Mutating a nanobody against an HPt domain-containing protein

The target was an HPt domain-containing protein from Rhizobiales bacterium UBA3134.

Target sequence: MEYSMIELDVLDRNTFGDRQLRDEVLGLFRQQSLELMARLEATTSATDWKISAHKLKGSALGIGAQTVAQLAAQVEQAFFSDNLSSRDAALAPLRRAVEATNREISGLLA

Starting nanobody, numbered sequentially along the chain: EVQLVESGGGLVQAGGSLRLSCAASGFTSGSIVMTWYRQAPGKEREWVAAIKYDGETKYADSVKGRFTISRDNSKNTVYLQMNSLKPEDTAVYYCNVFLFKGGEIDGDYWGQGTQVTVSS

All structures and binding effects described here came from computation, not from experiment.

1. The first step combined Lys58→Asn in the binder's CDR2 with Asp106→Glu and Asp108→Gln in CDR3, and gave a poorer predicted binder than the starting design. Lys58 had lain against target Phe16 and hydrogen-bonded to its backbone, Asp108 had rested on target Gly62, and Asp106 had lacked a regular partner. The variant could not be placed reliably, leaving the cause unclear. The starting design remained the running best.

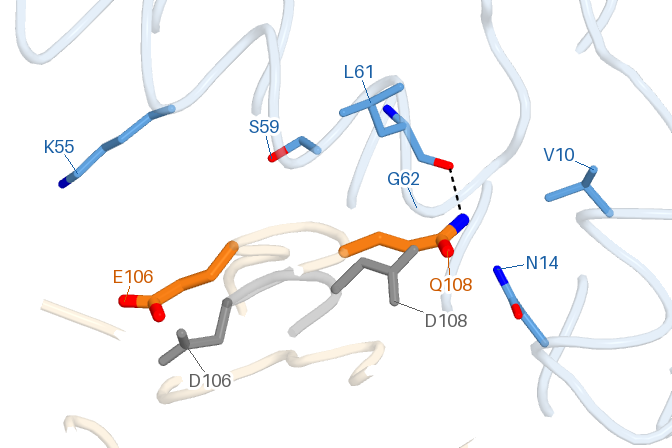
Asp108→Gln and Asp106→Glu with target Asn14, Ser59, Leu61 and Gly62; old side chains are gray, new ones orange and target residues blue. The close-ups each come from a single predicted structure, whose polar contacts are dashed; only those that persist from model to model count as bonds in the text.

2. Tyr53→Ser in CDR2 and Asp108→Phe in CDR3 left predicted binding about level and were set aside. The small serine gave up the tyrosine's contact with target Leu21, while the phenylalanine spread beyond target Gly62 to Asn14 and Leu61. A loss of nonpolar contact at one site may have offset a gain at the other.

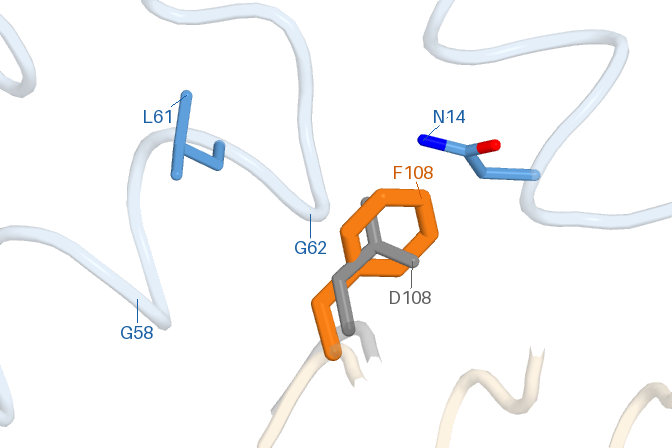
Asp108→Phe with target Asn14, Gly58, Leu61 and Gly62.

3. Lys52→Ile in CDR2 with Ile105→Pro in CDR3 was predicted to diminish binding sharply and was rejected. Lys52 had touched target Phe16 and formed a salt bridge with Asp18. Ile105 had covered target Val25, Phe29 and Ser59, with a backbone hydrogen bond to Gln32. No dependable complex emerged, but isoleucine cannot form a salt bridge and proline lacks a backbone NH, so either mutation could have been costly.

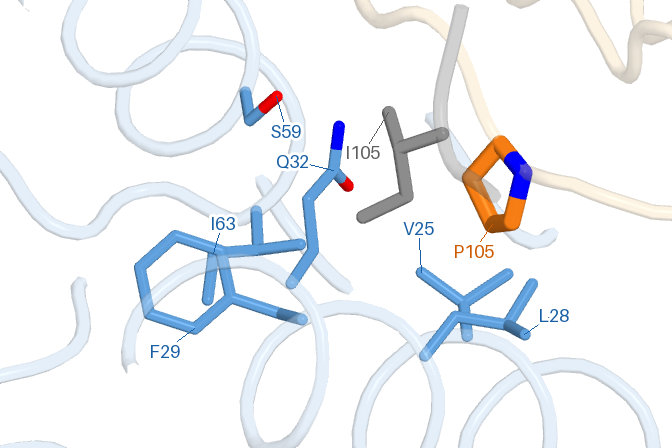
Ile105→Pro, overlaid on the earlier pose, with target Val25, Phe29, Gln32 and Ser59.

4. Two CDR3 mutations, Phe98→Tyr and Phe100→Arg, produced a better predicted binder, which became the running best. Phe98 had touched target Asn14, Val25 and Gly62; the tyrosine kept Val25. Phe100 had lain against target Leu21 and Val25, whereas the arginine found no lasting partner. The nanobody also moved, losing the hydrogen bond from its Lys58 to target Phe16 and the contact of its Ile105 with target Ser59. These losses did not explain the improvement.

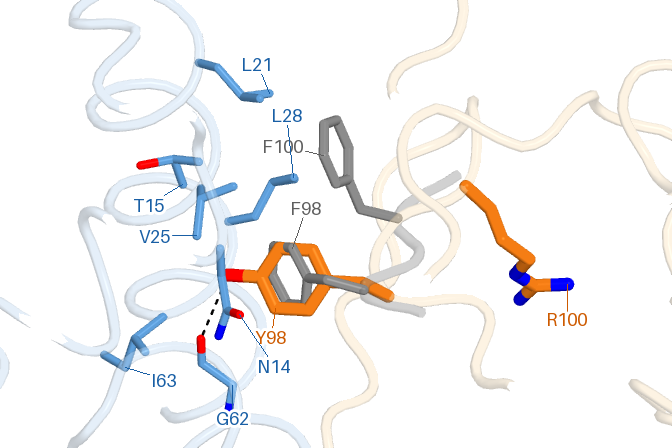
Phe98→Tyr and Phe100→Arg with target Asn14, Leu21, Val25 and Gly62.

5. Asp108→Gln, now alone in CDR3, was predicted to boost binding and was carried forward. The aspartate had only grazed target Gly58, while the glutamine brushed Leu28, Gln32, Gly58, Ser59 and Gly62. A longer, neutral amide probably suited this largely uncharged helical surface better than a carboxylate, which is costly to strip of water.

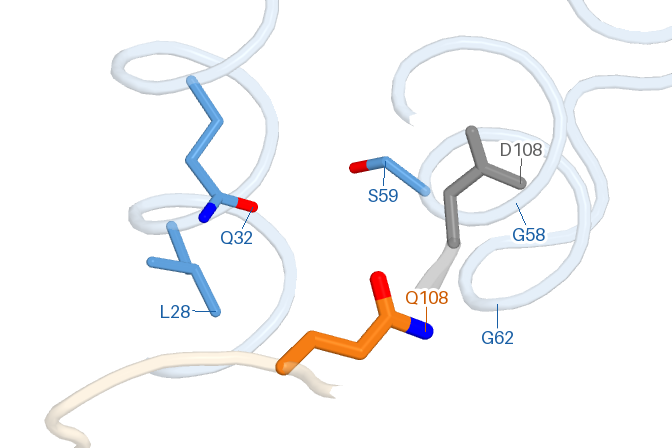
Asp108→Gln, with the old binder overlaid on the new pose, beside target Leu28, Gln32, Gly58, Ser59 and Gly62.

6. Ala50→Pro and Lys58→Pro in CDR2, together with Asp106→Asn in CDR3, made a much poorer predicted binder and were discarded. Ala50 and Lys58 had both flanked target Phe16, the lysine also reaching Arg13, and Asp106 had skimmed target Leu28. The variant's position was uncertain. Prolines may have distorted the strands that held these CDR2 residues against the target.

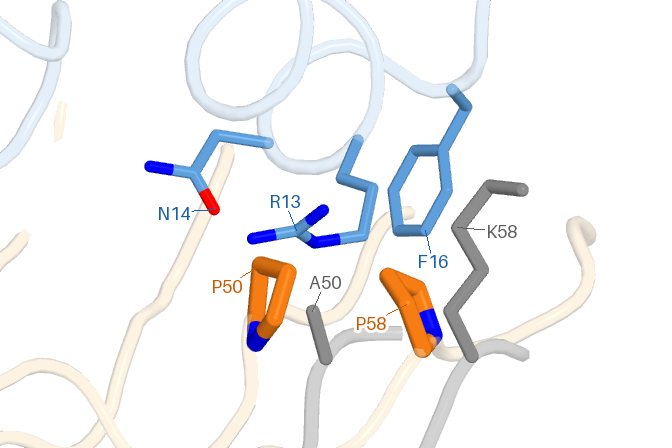
Lys58→Pro and Ala50→Pro with target Arg13, Asn14 and Phe16.

7. With Val33→Ile in CDR1 and Glu56→Arg in CDR2, predicted binding hardly changed, and neither was kept. Position 33 traded target Phe16 for Leu21, while position 56 stayed against Phe16 despite its reversed charge. Elsewhere, binder Lys58 lost target Arg13, and binder Ile105 lost target Val25 and Leu28. The contacts seemed to have been redistributed without net benefit.

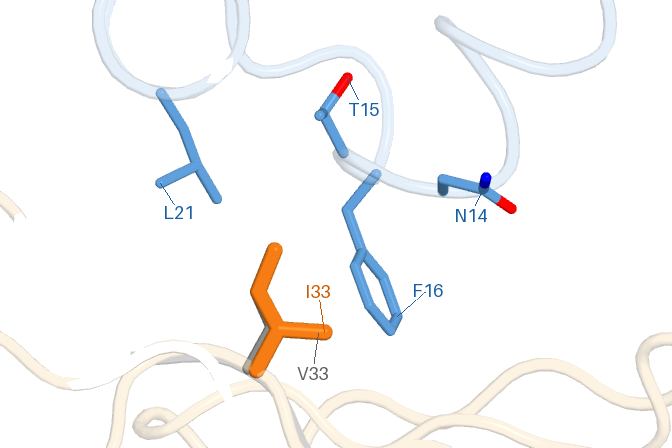
Val33→Ile with target Asn14, Thr15, Phe16 and Leu21.

8. Glu56→Met in CDR2 was likewise neutral for predicted binding, so the running best stood. Methionine leaned on target Phe16 as glutamate had, although binder Lys58 slipped off target Arg13. The aromatic ring apparently needed only a stretch of side-chain carbon here, with little regard for charge.

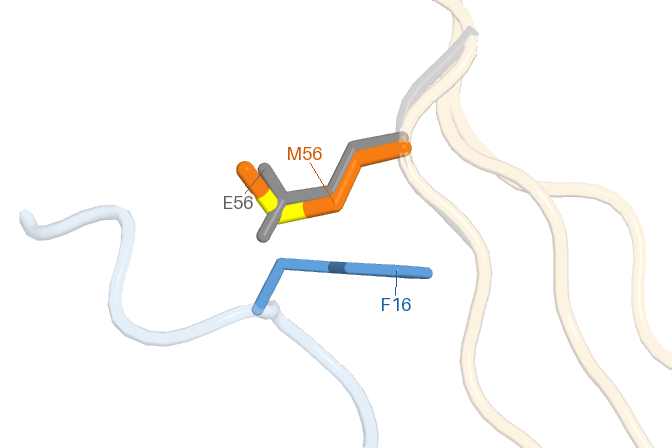
Glu56→Met beside target Phe16.

9. The CDR3 pair Asp106→Leu and Gln108→Thr was predicted to diminish binding greatly and was dropped. Both positions lost their light contacts: 106 with target Leu28, and 108 with the patch around target Gly58. The nanobody shifted, its framework Trp47 no longer hydrogen-bonded to target Asn14, and its Tyr98 left target Leu28. The short, branched threonine may have lacked glutamine's reach, though the leucine could also have been responsible.

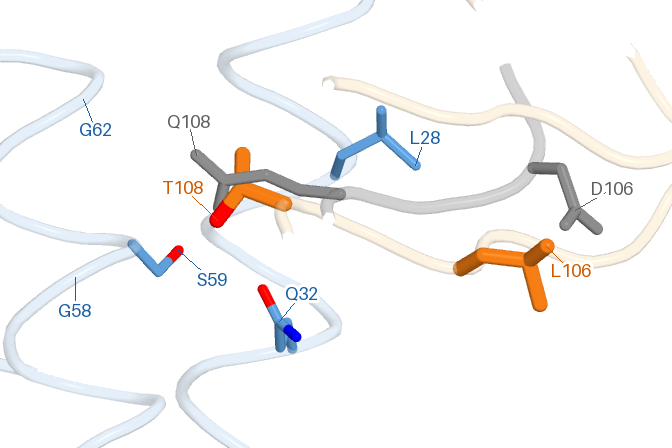
Gln108→Thr and Asp106→Leu with target Leu28, Gln32, Gly58, Ser59 and Gly62.

10. Glu56→Ser in CDR2 plus Gly102→Glu in CDR3 yielded a poorer predicted binder and went no further. Serine still met target Phe16, and position 102 had no consistent partner before or after, so the contacts offered little explanation. Serine may have covered less of the ring, or the loop may have missed glycine's flexibility.

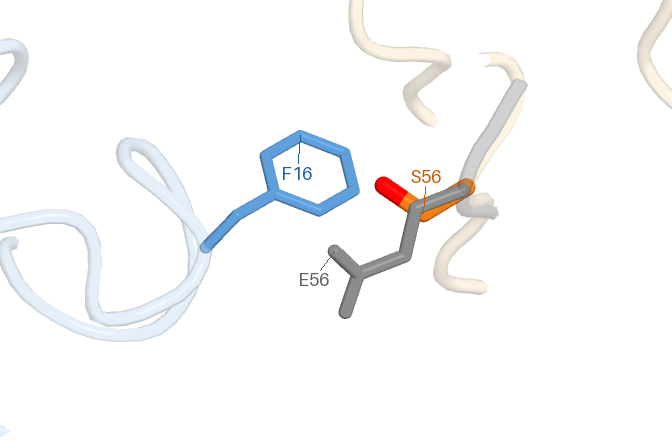
Glu56→Ser beside target Phe16.

11. Ala50→Tyr in CDR2, with Ile105→Asn and Gln108→Ser in CDR3, was predicted to diminish binding severely and was not retained. The tyrosine still touched target Phe16, but the nanobody sat differently, and its Trp47 lost the hydrogen bond to target Asn14. Asparagine abandoned the isoleucine's site on target Glu24, Val25 and Leu28, merely brushing Glu35. Ser108 touched target Ser59 and made a backbone hydrogen bond to Gln32. Added bulk at 50 and lost hydrophobicity at 105 were both plausible causes.

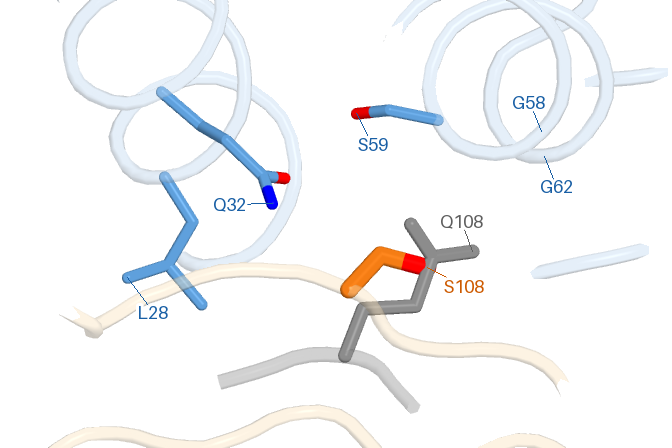
Gln108→Ser with target Leu28, Gln32, Gly58, Ser59 and Gly62.

12. A poorer predicted binder resulted from Gly103→Arg and Ile105→Ala in CDR3, and the running best was unchanged. Position 103 exchanged a glancing contact with target Glu24 for one with Gln31. Alanine lost the isoleucine's hold on target Glu24, Val25 and Leu28, probably because a methyl group could not span that surface. Binder Val33 and Lys52 newly reached target Leu21, evidently without compensating.

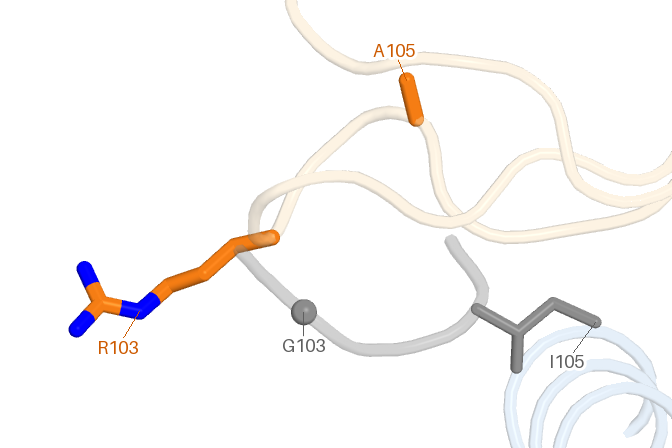
Ile105→Ala and Gly103→Arg, with the old binder overlaid on the new pose and no target residue near enough to draw.

13. Gly103→Asn and Gln108→Phe, both in CDR3, gave a far poorer predicted binder and were rejected. The phenylalanine settled onto target Gly58, Ser59 and Gly62, but the asparagine lost glycine's faint contact with target Glu24. Binder Tyr98 also parted from target Leu28, and binder Ile105 from target Glu24. Since Phe108 had been tolerated in step 2, the trouble may have lain in replacing Gly103 or in fitting the ring into the newer pose.

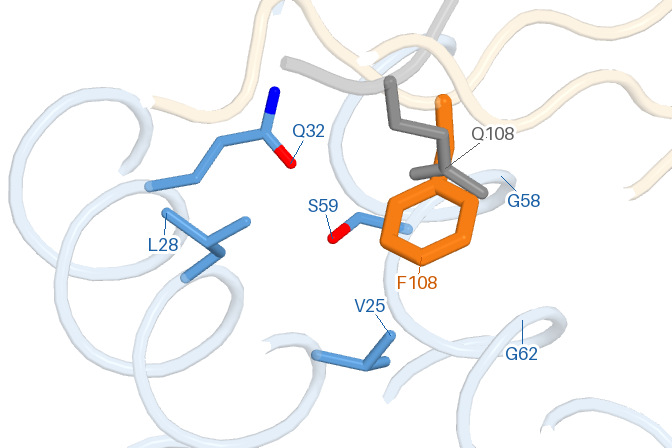
Gln108→Phe with target Leu28, Gly58, Ser59 and Gly62.

14. Ala50→Phe in CDR2 was by itself predicted to diminish binding drastically, so alanine stayed. Its methyl group had sat against target Phe16, and with a ring in its place no credible complex was found. This single mutation suggested that the space beside Phe16 was too tight for a large side chain, consistent with step 11.

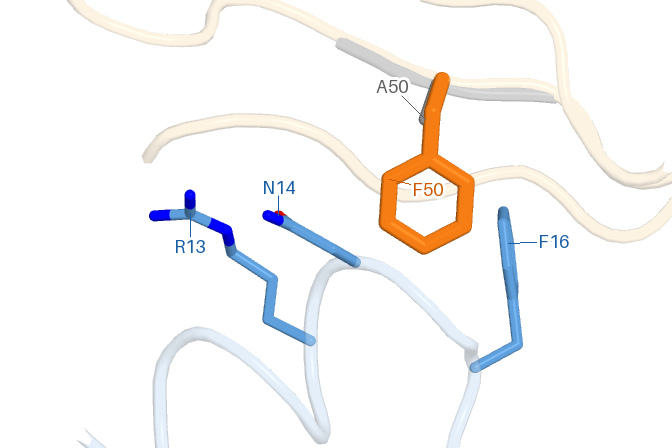
Ala50→Phe, overlaid on the earlier pose, with target Arg13, Asn14 and Phe16.

15. Val33→Ile in CDR1, joined by Glu104→Gly and Asp106→Thr in CDR3, was predicted to boost binding, and all three entered the running best. Ile33 moved from target Phe16 to Thr15 and Leu21, while positions 104 and 106 still only skimmed target Glu24 and Leu28, respectively. Binder Lys52 reached target Leu21, and framework Trp110 reached target Leu61. Binder Ile105 gained a backbone hydrogen bond to target Glu24 but loosened from Val25 and Leu28. Removing negative charge near Glu24 may have helped, although no single mutation could be credited.

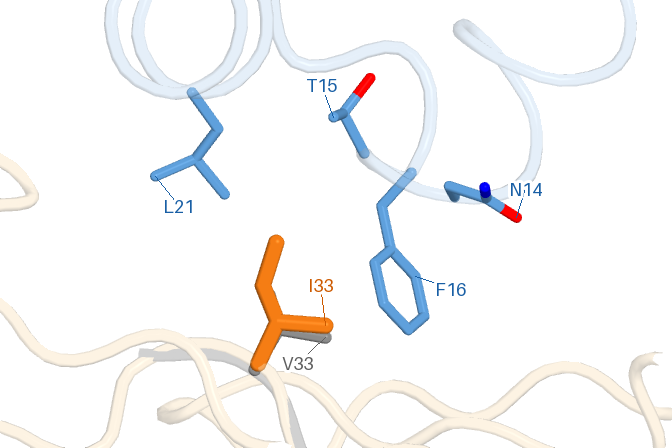
Val33→Ile with target Asn14, Thr15, Phe16 and Leu21.

16. Ala50→Leu in CDR2 and Gly107→Arg in CDR3 made a much poorer predicted binder and were abandoned. Ala50 had abutted target Phe16, and Gly107 had just reached target Leu28. The variant had no well-defined placement. Crowding at position 50 again fitted the result, but the bulky arginine might also have disturbed CDR3.

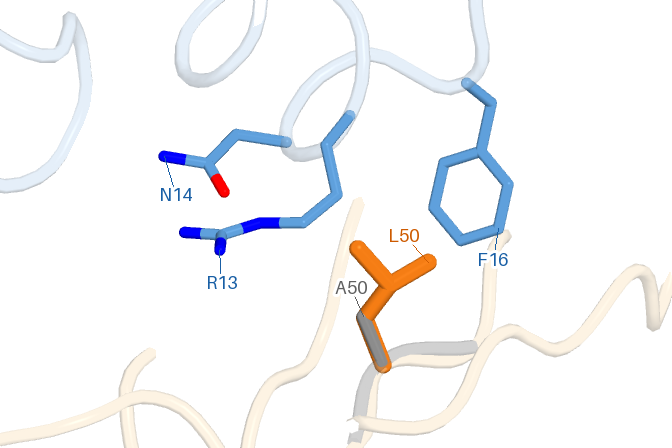
Ala50→Leu, overlaid on the earlier pose, with target Arg13, Asn14 and Phe16.

17. The CDR2 mutations Glu56→Arg and Lys58→Asn left predicted binding much as it was and were not adopted. Both positions stayed against target Phe16, and the asparagine replaced lysine's simple contact with target Arg13 by a hydrogen bond to its backbone. Binder Thr35 gained a hydrogen bond to target Asn14, and binder Arg45 a backbone one to target Gln66, but Gln108 lost its bond to the backbone of target Gly58. The added contacts brought no clear advantage.

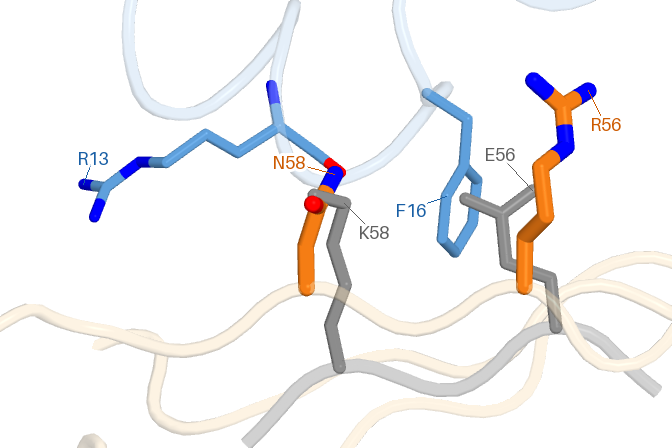
Lys58→Asn and Glu56→Arg with target Arg13 and Phe16.

18. Ile33→Thr in CDR1, Glu56→Arg in CDR2 and Arg100→Leu in CDR3 were together predicted to diminish binding steeply, and the running best stood. Threonine left target Thr15 and Leu21 and only brushed Phe16, where Arg56 remained. Arg100 had by now formed a salt bridge with target Glu24, which leucine exchanged for a slight contact with Leu21. Binder Ile32 also lost target Leu21, and Trp110 lost target Leu61. Because Arg56 had twice been tolerated, the lost salt bridge and the more polar residue at 33 were the likelier causes.

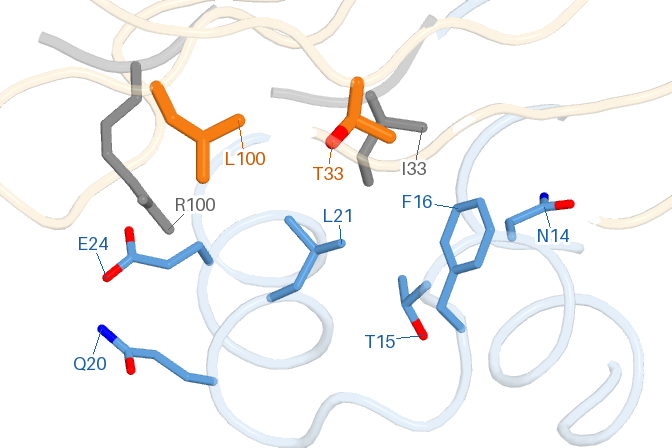
Ile33→Thr and Arg100→Leu with target Thr15, Phe16, Leu21 and Glu24.

19. Gly30→Pro in CDR1 with Lys58→Asn in CDR2 gave a better predicted binder, and both were kept. Asn58 again hydrogen-bonded to the backbone of target Arg13 while touching Phe16. Binder Thr35 bonded to target Asn14 and Trp47 reached target Val10, although Ile33 left target Thr15, Lys52 left target Leu21, and Glu44 approached the like-charged target Glu7. Position 30 had no regular partner in either form, so any benefit from proline was probably indirect, perhaps a stiffer loop. Given the mixed results with Asn58 in steps 1 and 17, neither mutation could take sole credit.

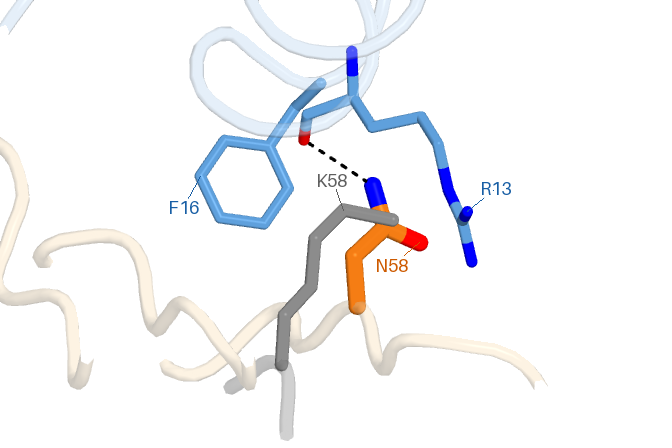
Lys58→Asn with target Arg13 and Phe16.

The design from step 19 was the best overall, a far better predicted binder than the start, with a confidently modelled interface. It carried Gly30→Pro, Val33→Ile, Lys58→Asn, Phe98→Tyr, Phe100→Arg, Glu104→Gly, Asp106→Thr and Asp108→Gln.

Final sequence: EVQLVESGGGLVQAGGSLRLSCAASGFTSPSIIMTWYRQAPGKEREWVAAIKYDGETNYADSVKGRFTISRDNSKNTVYLQMNSLKPEDTAVYYCNVYLRKGGGITGQYWGQGTQVTVSS

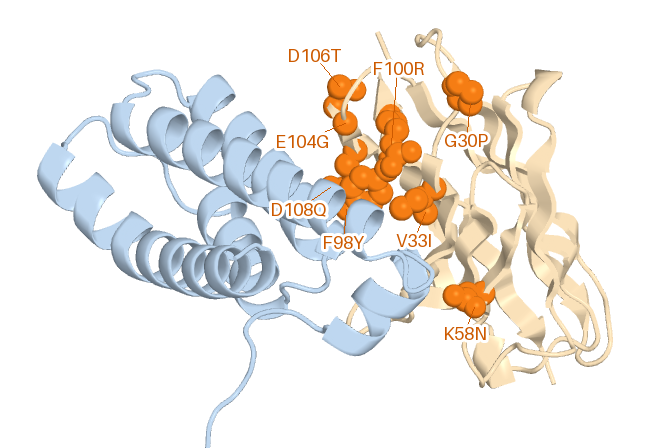
The final complex, with the target pale blue, the binder pale orange and side chains that differ from the start as orange spheres.

Around target Phe16, the predictions favored a small alanine at binder position 50, a lysine at 52 able to pair with target Asp18, and a fairly long side chain of any charge at 56. Binder Thr35, Trp47 and Asn58 supplied hydrogen bonds to target Asn14 and the Arg13 backbone. On the neighboring helix, the preferred design set hydrophobic Ile32 and Ile33 against target Leu21, Tyr98 and Ile105 against target Val25 and Leu28, and positively charged Arg100 opposite target Glu24. Binder Trp110 covered target Gly58 and Leu61, and neutral glutamine was favored over aspartate at binder position 108, though its contacts were light.

The clearest thing to avoid was bulk at binder position 50. The predictions also disfavored variants with prolines at 50 and 58, a small, polar or proline residue at 105, serine or threonine at 108, replacements for the glycines at 102, 103 and 107, or the loss of either salt bridge, although each of these was seen only alongside other mutations.